# Substitutions in a nanobody against a Nocardioides anti-sigma factor

The target is an anti-sigma factor from Nocardioides, possibly a single domain of it.

Target sequence: MTTLDDRSPAATTTAQVRMSVPADSAFVYVLRSTAASMAARLDFTLDDIEDLRIAVGEAAALLVASATPGADLECTFAVTPGEVNVTLSTPSDVPLAVVTDSFAWQVLTTLTTSCTSTHDAGFAVVNLQVNSILPPEPQGTVA

Starting nanobody, numbered sequentially like the target: DVQLQASGGGSVQAGGSLRLSCVASQNVFGGRIPGWYRQVPGSQRERVALIVKGKPFYAGSVEGRFTISRDNAKNSIYLQMNNLKPEDSAVYYCRADYGGIYWGQGTQVTVSS

A model of the two together, with the target as the first chain:
């Protein structure tokens, strides 16, 4: 039993919200609304909040278009000071539709700080990152 | 209640031009991604042109031929379509994403050889 250990807690504390909705266009608004709510808890400008909300909707729509019939769309919002990361994934037998629609990807890259897409192990995955343009909040780190 | 009214469609010969207009009942085109979409029967609606954070973006099939513009004073967006091809024949829809998603009723564009 090794209870005497000099490992400090890692400085990797993030708040996360995880949710699942049907992979259906009728439910995309839930993801958009949640994204806006997460960003509103940070020192994001109204423009940053709108950019994130729209980007999440665009990414969700792409995944819905490629999802296996009857699948769910999994979404994780991860928050650190000045930054929101959103991961969306759904079961898919085909490459993510974003590869065939450069327009949607241009919208995503314009609205976000970074975005990536992958297709791995039967899942299509999109990762989005939006950083606030405001200075980091004075409280800095989450313990 | 927000309403978008699209107009300016019609029939032209290949190589011709049309200008589409969309007027909103409220200021919803001041948002981040107003734009034009089109749909051919039996296909999904596709993006044609968007204004994203003030910058215009175009589908590759129309780049260099189509121009999107916005007049916030008139709550309007426009699509100037030049050098039209039969492949451009579709119903064209305007869309706004600002406090909600709003669509126009569509205007038919038909381009003959």
């Amino acid at each position: 039993m090794t209870t005497l250990d000099d490992r400090s807690p890692a400085a990797t504390t993030t708040a996360q919200v995880r949710m699942s909705v049907p992979a259906d266009s009728a439910f995309v608004y839930v993801l958009r609304s949640t994204a806006a709510s997460m960003a509103a808890r940070l020192d994001f400008t109204l423009d940053d909040i709108e950019d994130l909300r729209i980007a999440v909707g665009e990414a969700a729509a792409l995944l819905v278009a490629s999802a296996t019939p009857g699948a769910d769309l999994e979404c994780t919002f991860a928050v650190t000071p000045g930054e929101v990361n959103v991961t969306l994934s759904t079961p898919s037998d085909v490459p993510l539709a974003v590869v065939t629609d450069s327009f949607a990807w241009q919208v995503l890259t314009t609205l976000t700080t970074s975005c990536t897409s992958t297709h791995d192990a039967g899942f299509a995955v999109v990762n989005l990152q939006v950083n606030s343009i405001l200075p980091p909040e004075p409280q800095g780190t989450v313990a | 209640d927000v309403q978008l009214q699209a107009s300016g469609g019609g029939s032209v010969q290949a190589g011709g031009s049309l200008r589409l207009s969309c007027v909103a009942s409220q200021n919803v085109f001041g948002g981040r991604i107003p734009g034009w979409y089109r749909q051919v029967p039996g296909s999904q609606r596709e993006r044609v042109a968007l204004i994203v954070k003030g910058k215009p973006f175009y589908a590759g099939s129309v780049e260099g031929r189509f121009t999107i513009s916005r007049d916030n004073a008139k709550n309007s967006i426009y699509l100037q379509m030049n050098n039209l091809k039969p492949e451009d024949s579709a119903v064209y829809y305007c869309r706004a994403d600002y406090g909600g998603i709003y669509w126009g009723q569509g205007t038919q564009v038909t381009v003959s050889s």

All structures and binding changes described here come from computation, not from experiment.

## Trial 1: F57Y

What happens when binder F57, in CDR2, gains a hydroxyl group?

Prediction: F57Y is neither favored nor disfavored by the calculation. Phenylalanine packs against target F103, Q106 and T110. Tyrosine keeps the first two contacts and replaces the packing on T110 with a hydrogen bond, apparently an even trade. The starting design remains the incumbent, the best design so far.

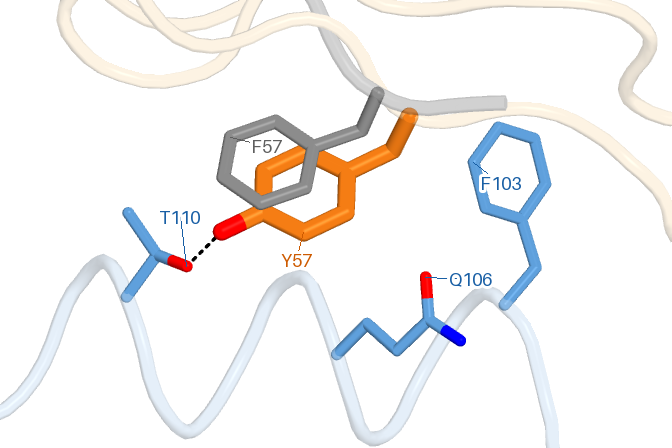
F57Y beside target F103, Q106 and T110, with the old side chain in gray, the new one in orange and target residues in blue. Dashes in these pictures mark polar contacts in a single prediction; the text goes by what most predictions agree on, which may be fewer bonds.

## Trial 2: F57Q

How does a flexible amide compare with the ring at the same position?

Prediction: F57Q is predicted to bind better. Glutamine still packs against target F103 and Q106, and it hydrogen-bonds to T110. Tyrosine does all this too, so the bond alone cannot explain the gain; a slimmer side chain may simply fit this partly polar patch more easily. F57Q becomes the incumbent.

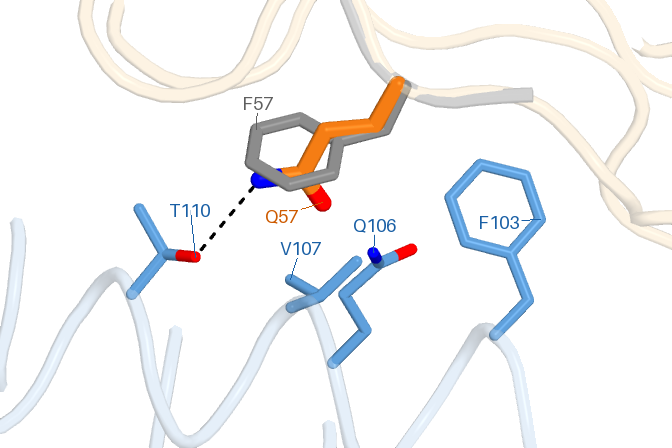
F57Q with target F103, Q106, V107 and T110.

## Trial 3: L50I

Does it matter where the side chain branches at binder position 50, in CDR2?

Prediction: L50I is a poorer predicted binder. Both isomers pack against target F103, but with isoleucine, binder R47 loses contact with target A104, binder V52 with target V107, and binder Q57 with target Q106. Branching next to the backbone may shift how this face meets the target helix. L50 stays.

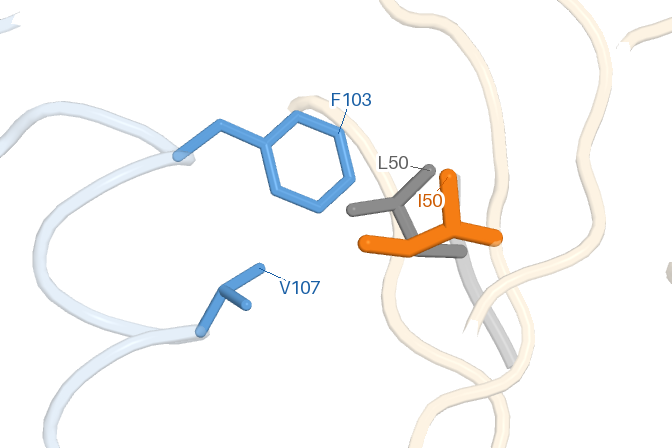
L50I with target F103 and V107.

## Trial 4: D97Y

What follows if the acidic D97 in the binder's CDR3 becomes aromatic?

Prediction: The calculation strongly disfavors D97Y. Aspartate forms salt bridges with target R32 and R53 and packs against target I54. With tyrosine, the nanobody has no reliable modelled position on the target. Lost charge, added bulk or both could be responsible, and the incumbent stands.

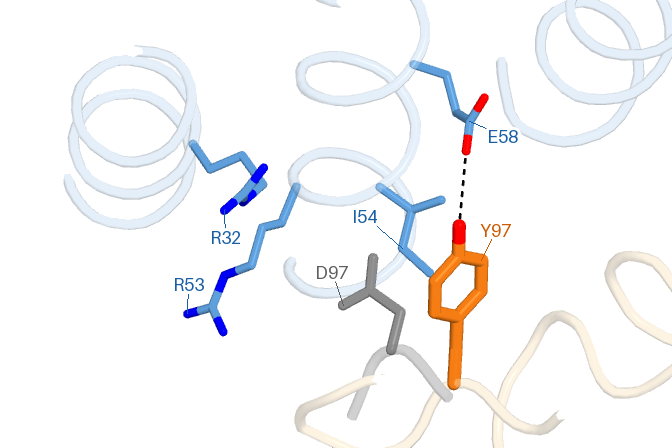
D97Y with target R32, R53, I54 and E58.

## Trial 5: D97T

And if binder D97 becomes threonine, which is small, polar and neutral?

Prediction: D97T is far inferior by the score, and its placement is also uncertain. Threonine is close to aspartate in size but cannot form salt bridges with target R32 and R53. Taken with D97Y, this suggests that the negative charge matters. D97 is retained.

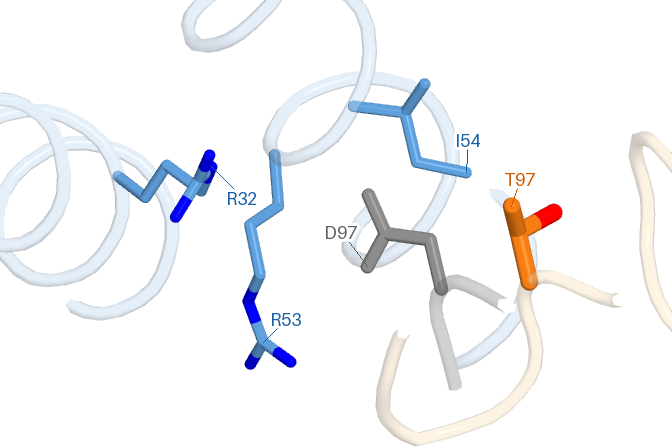
D97T with target R32, R53 and I54.

## Trial 6: Y98R

What does a positive charge do in place of binder Y98, next along CDR3?

Prediction: Y98R is favored by the calculation. The incumbent's tyrosine only grazes target R53, while arginine lightly touches target E50. Binder D97 also comes close to E50, a pairing of like charges. Arginine may offset the negative charge gathered here, but it forms no salt bridge, so the contacts give only a weak explanation. Y98R joins F57Q in the incumbent.

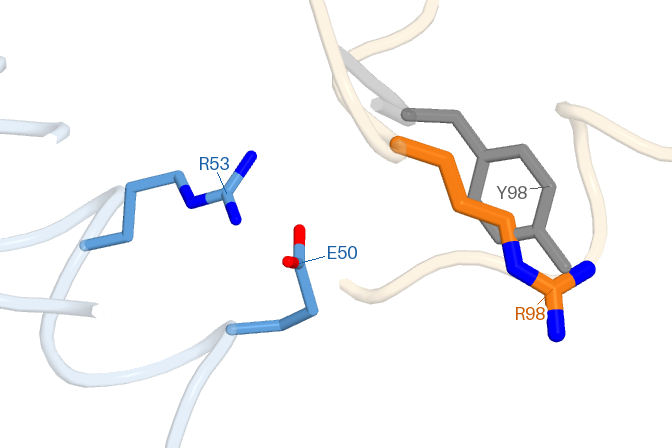
Y98R with target E50 and R53.

## Trial 7: V52R

How does the design respond to arginine at binder V52, in CDR2?

Prediction: V52R is predicted to bind much worse. Valine packs against target T110 and L111, whereas the arginine variant cannot be placed with confidence. A long, charged side chain probably lacks both room and a charge partner on this largely nonpolar surface. V52 is kept.

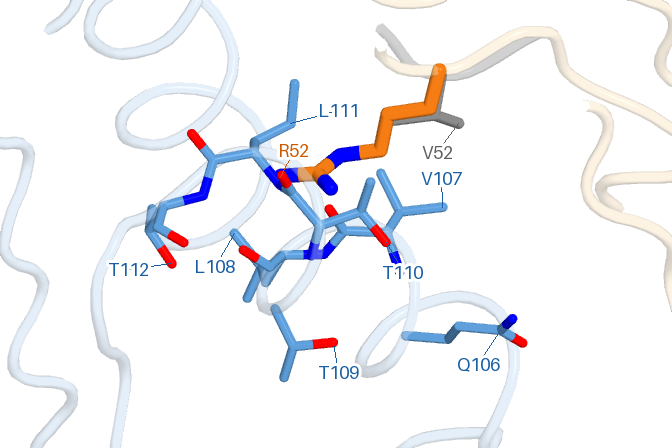
V52R laid onto the earlier design's pose, with target residues Q106 through T112.

## Trial 8: G54S

What comes of giving binder G54, in CDR2, a small polar side chain?

Prediction: G54S is inferior by the score. Neither residue makes a lasting contact with the target, but the neighboring binder K53 stops packing against target D51. Glycine allows backbone angles that are costly for other residues, and the loop may need these to position its lysine. The incumbent is unchanged.

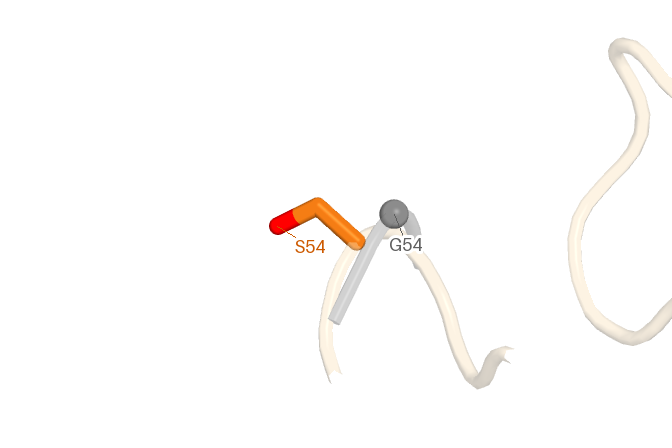
G54S, with no target residue close enough to be drawn.

## Trial 9: L50F

How does an aromatic ring fare at binder position 50, facing target F103?

Prediction: L50F is a far poorer predicted binder. Phenylalanine packs against F103 as leucine does, and binder I33 gains a contact with target V107. However, binder A59 loses F103 and binder R47 loses target A104. The larger ring seems to rearrange the packing around it, and leucine stays.

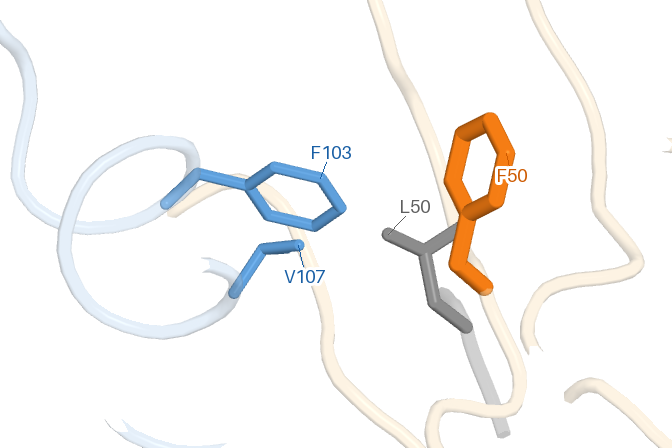
L50F with target F103 and V107.

## Trial 10: I101Y

What changes when binder I101, in CDR3, becomes tyrosine?

Prediction: I101Y is heavily disfavored by the calculation. Isoleucine packs against target R32; tyrosine instead hydrogen-bonds to target E50. Binder D97 loses its salt bridge to target R32 and its packing on target I54, while binder R47 loses target A104. One new hydrogen bond apparently cannot repay these losses, so I101 remains.

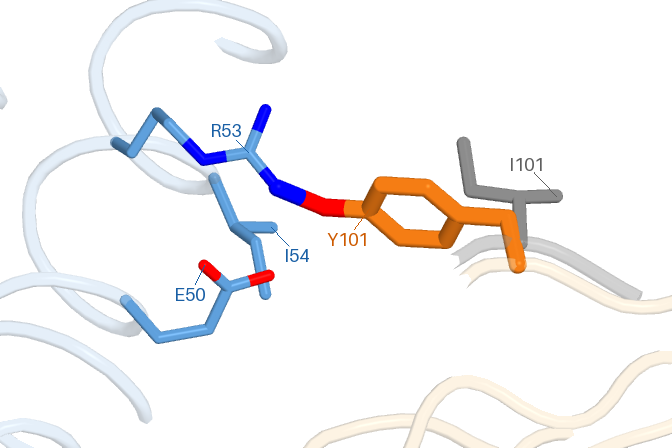
I101Y with target E50, R53 and I54, the old binder laid onto the new pose.

## Trial 11: G99H

What is the effect of histidine at binder G99, also in CDR3?

Prediction: G99H is predicted to bind far worse. Glycine brushes target E50 and R53, while histidine has no consistent partner. Binder D97 moves away from target E50 but loses its salt bridge to target R32. Binder R47 loses target A104, and binder K55 gains packing on target T110. Such scattered changes suggest that the nanobody has shifted, perhaps because the loop relies on glycine. G99 is kept.

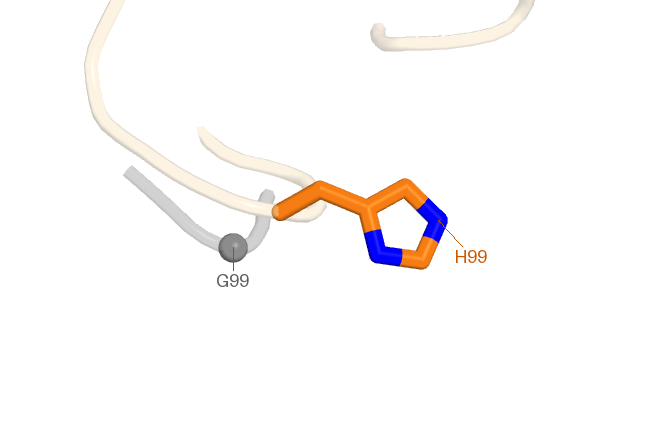
G99H, the old binder laid onto the new pose, with no target residue close enough to be drawn.

## Trial 12: I33P

What does proline do in place of binder I33, in CDR1?

Prediction: By the score, I33P is greatly inferior. Isoleucine makes a hydrophobic contact with target I54, and with proline no dependable arrangement of the complex emerges. Proline has a shorter reach and constrains the backbone, so it could disturb both that contact and the loop. The incumbent holds.

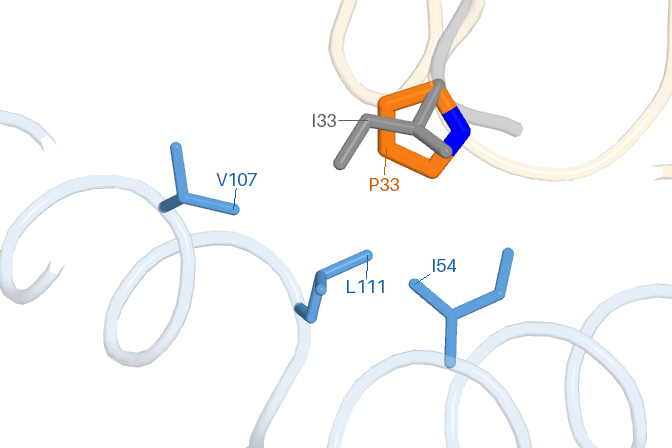
I33P laid onto the earlier design's pose, with target I54, V107 and L111.

## Trial 13: I101S

How does a small polar residue serve at binder position 101?

Prediction: I101S is a much poorer predicted binder. Serine gives up isoleucine's packing on target R32 and finds no stable contact. As with tyrosine, binder D97 loses target R32 and I54, and binder R47 loses target A104, although the binder's own R32 now packs against target E50. Since larger and smaller replacements share these losses, isoleucine may hold the target's arginine in place for D97. It stays.

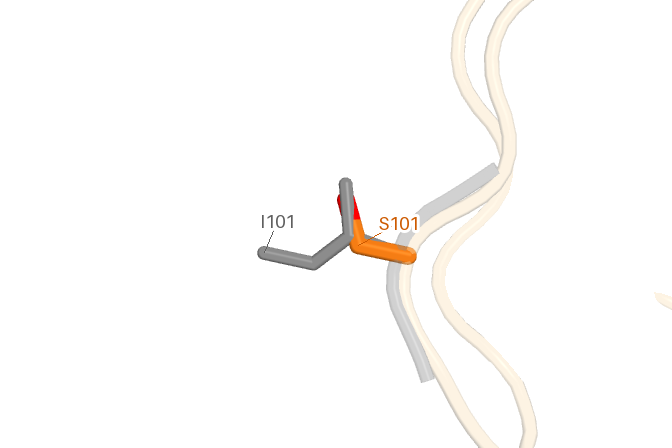
I101S, the old binder laid onto the new pose, with no target residue close enough to be drawn.

## Trial 14: R32N

What happens when the binder's R32, in CDR1, becomes a shorter, neutral amide?

Prediction: R32N is predicted to bind considerably worse. Arginine packs against target D47, D51 and I54 and forms salt bridges with both aspartates. Asparagine only skims target E50 and I54, and binder R47 loses target A104. This acidic patch appears to need arginine's charge and reach, and the substitution is dropped.

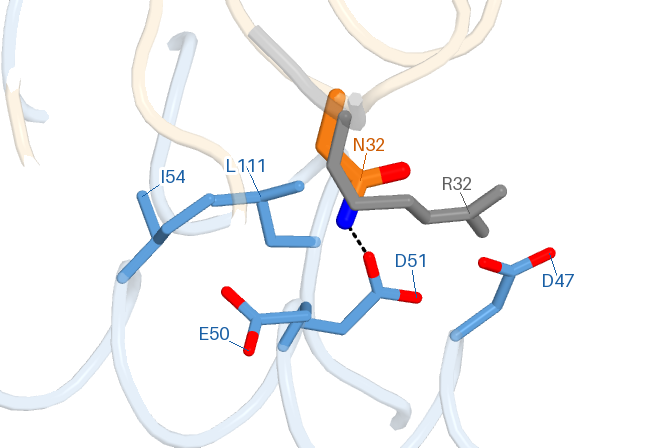
Binder R32N with target D47, E50, D51, I54 and L111.

## Trial 15: L50S

What if binder L50 shrinks to serine?

Prediction: The calculation disfavors L50S. Leucine's packing on target F103 dwindles to a slight touch, and binder R47 exchanges target A104 for V107. All three replacements at position 50 cost the A104 contact, which suggests that leucine's size and shape help seat this face. L50 is retained.

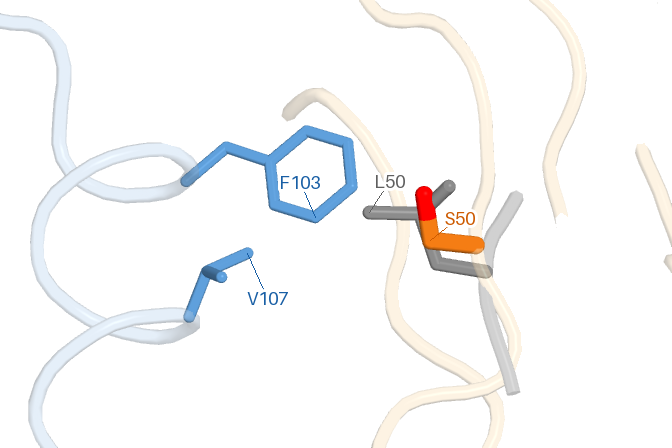
L50S with target F103 and V107.

## Trial 16: Y58F

Does the hydroxyl of binder Y58, in CDR2, make a difference?

Prediction: Y58F is about level with the incumbent by the score. Either ring makes only marginal contact with target F103, so the hydroxyl probably contributes little to the interface. The incumbent keeps Y58.

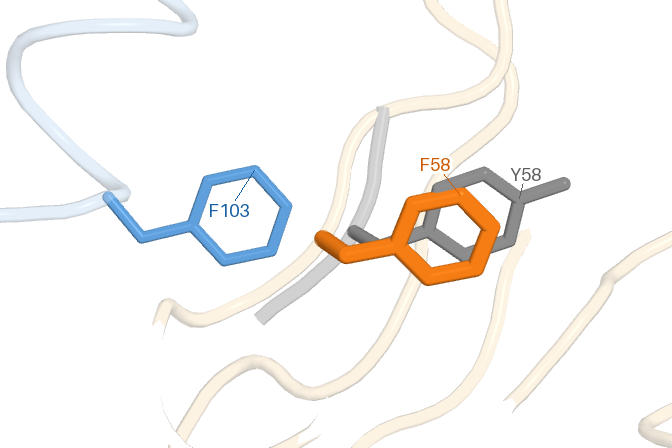
Y58F with target F103.

## Trial 17: P34V

What results from replacing binder P34, in CDR1, with valine?

Prediction: P34V is a better predicted binder. Neither residue keeps a contact with the target, and the only new feature, binder D97 approaching the like-charged target E58, does not explain the gain. Releasing proline's backbone constraint might let the neighboring binder R32 and I33 settle more easily. P34V is carried forward.

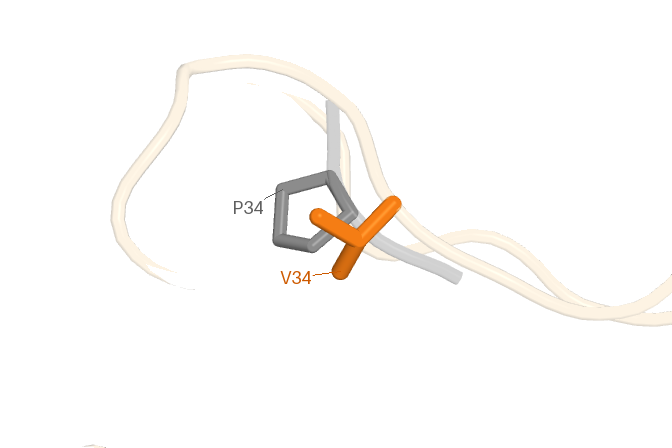
P34V, with no target residue close enough to be drawn.

## The final design and what the target wants

The best design is P34V/F57Q/Y98R. It is predicted to bind far better than the starting nanobody, and its interface is modelled with confidence.

Final sequence: DVQLQASGGGSVQAGGSLRLSCVASQNVFGGRIVGWYRQVPGSQRERVALIVKGKPQYAGSVEGRFTISRDNAKNSIYLQMNNLKPEDSAVYYCRADRGGIYWGQGTQVTVSS

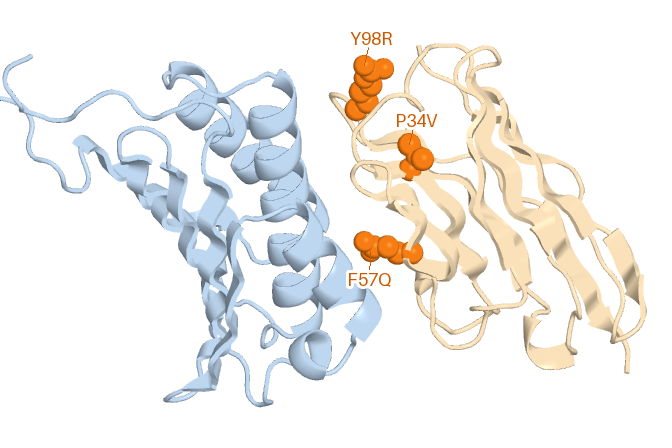
The final complex, with the target in pale blue, the binder in pale orange and the side chains that differ from the start as orange spheres.

On the charged part of this helical site, the predictions favor complementary charges. Binder R32 supplies a long, positive side chain for target D47 and D51, and binder K53 also pairs with D51 while hydrogen-bonding to the backbone of target T110. Binder R47, in the framework, and R95, in CDR3, form salt bridges with target E58, though none of these last three binder positions was varied. Aspartate is favored at binder 97, paired with target R32, even with target E50 and E58 nearby. Arginine is preferred to tyrosine at binder 98.

For packing, the predictions favor aliphatic side chains in the binder: I33 against target I54, L50 against target F103, V52 against target T110 and L111, and I101 against target R32. At binder 57, glutamine is preferred to either aromatic residue tried, packing against target F103 and Q106 while hydrogen-bonding to T110.

Binder positions with little direct contact matter too, with glycine favored at 54 and 99, and valine over proline at 34. The predictions argue against neutralizing binder R32 or D97, putting arginine at 52 or proline at 33, and changing the size or shape of L50 or I101.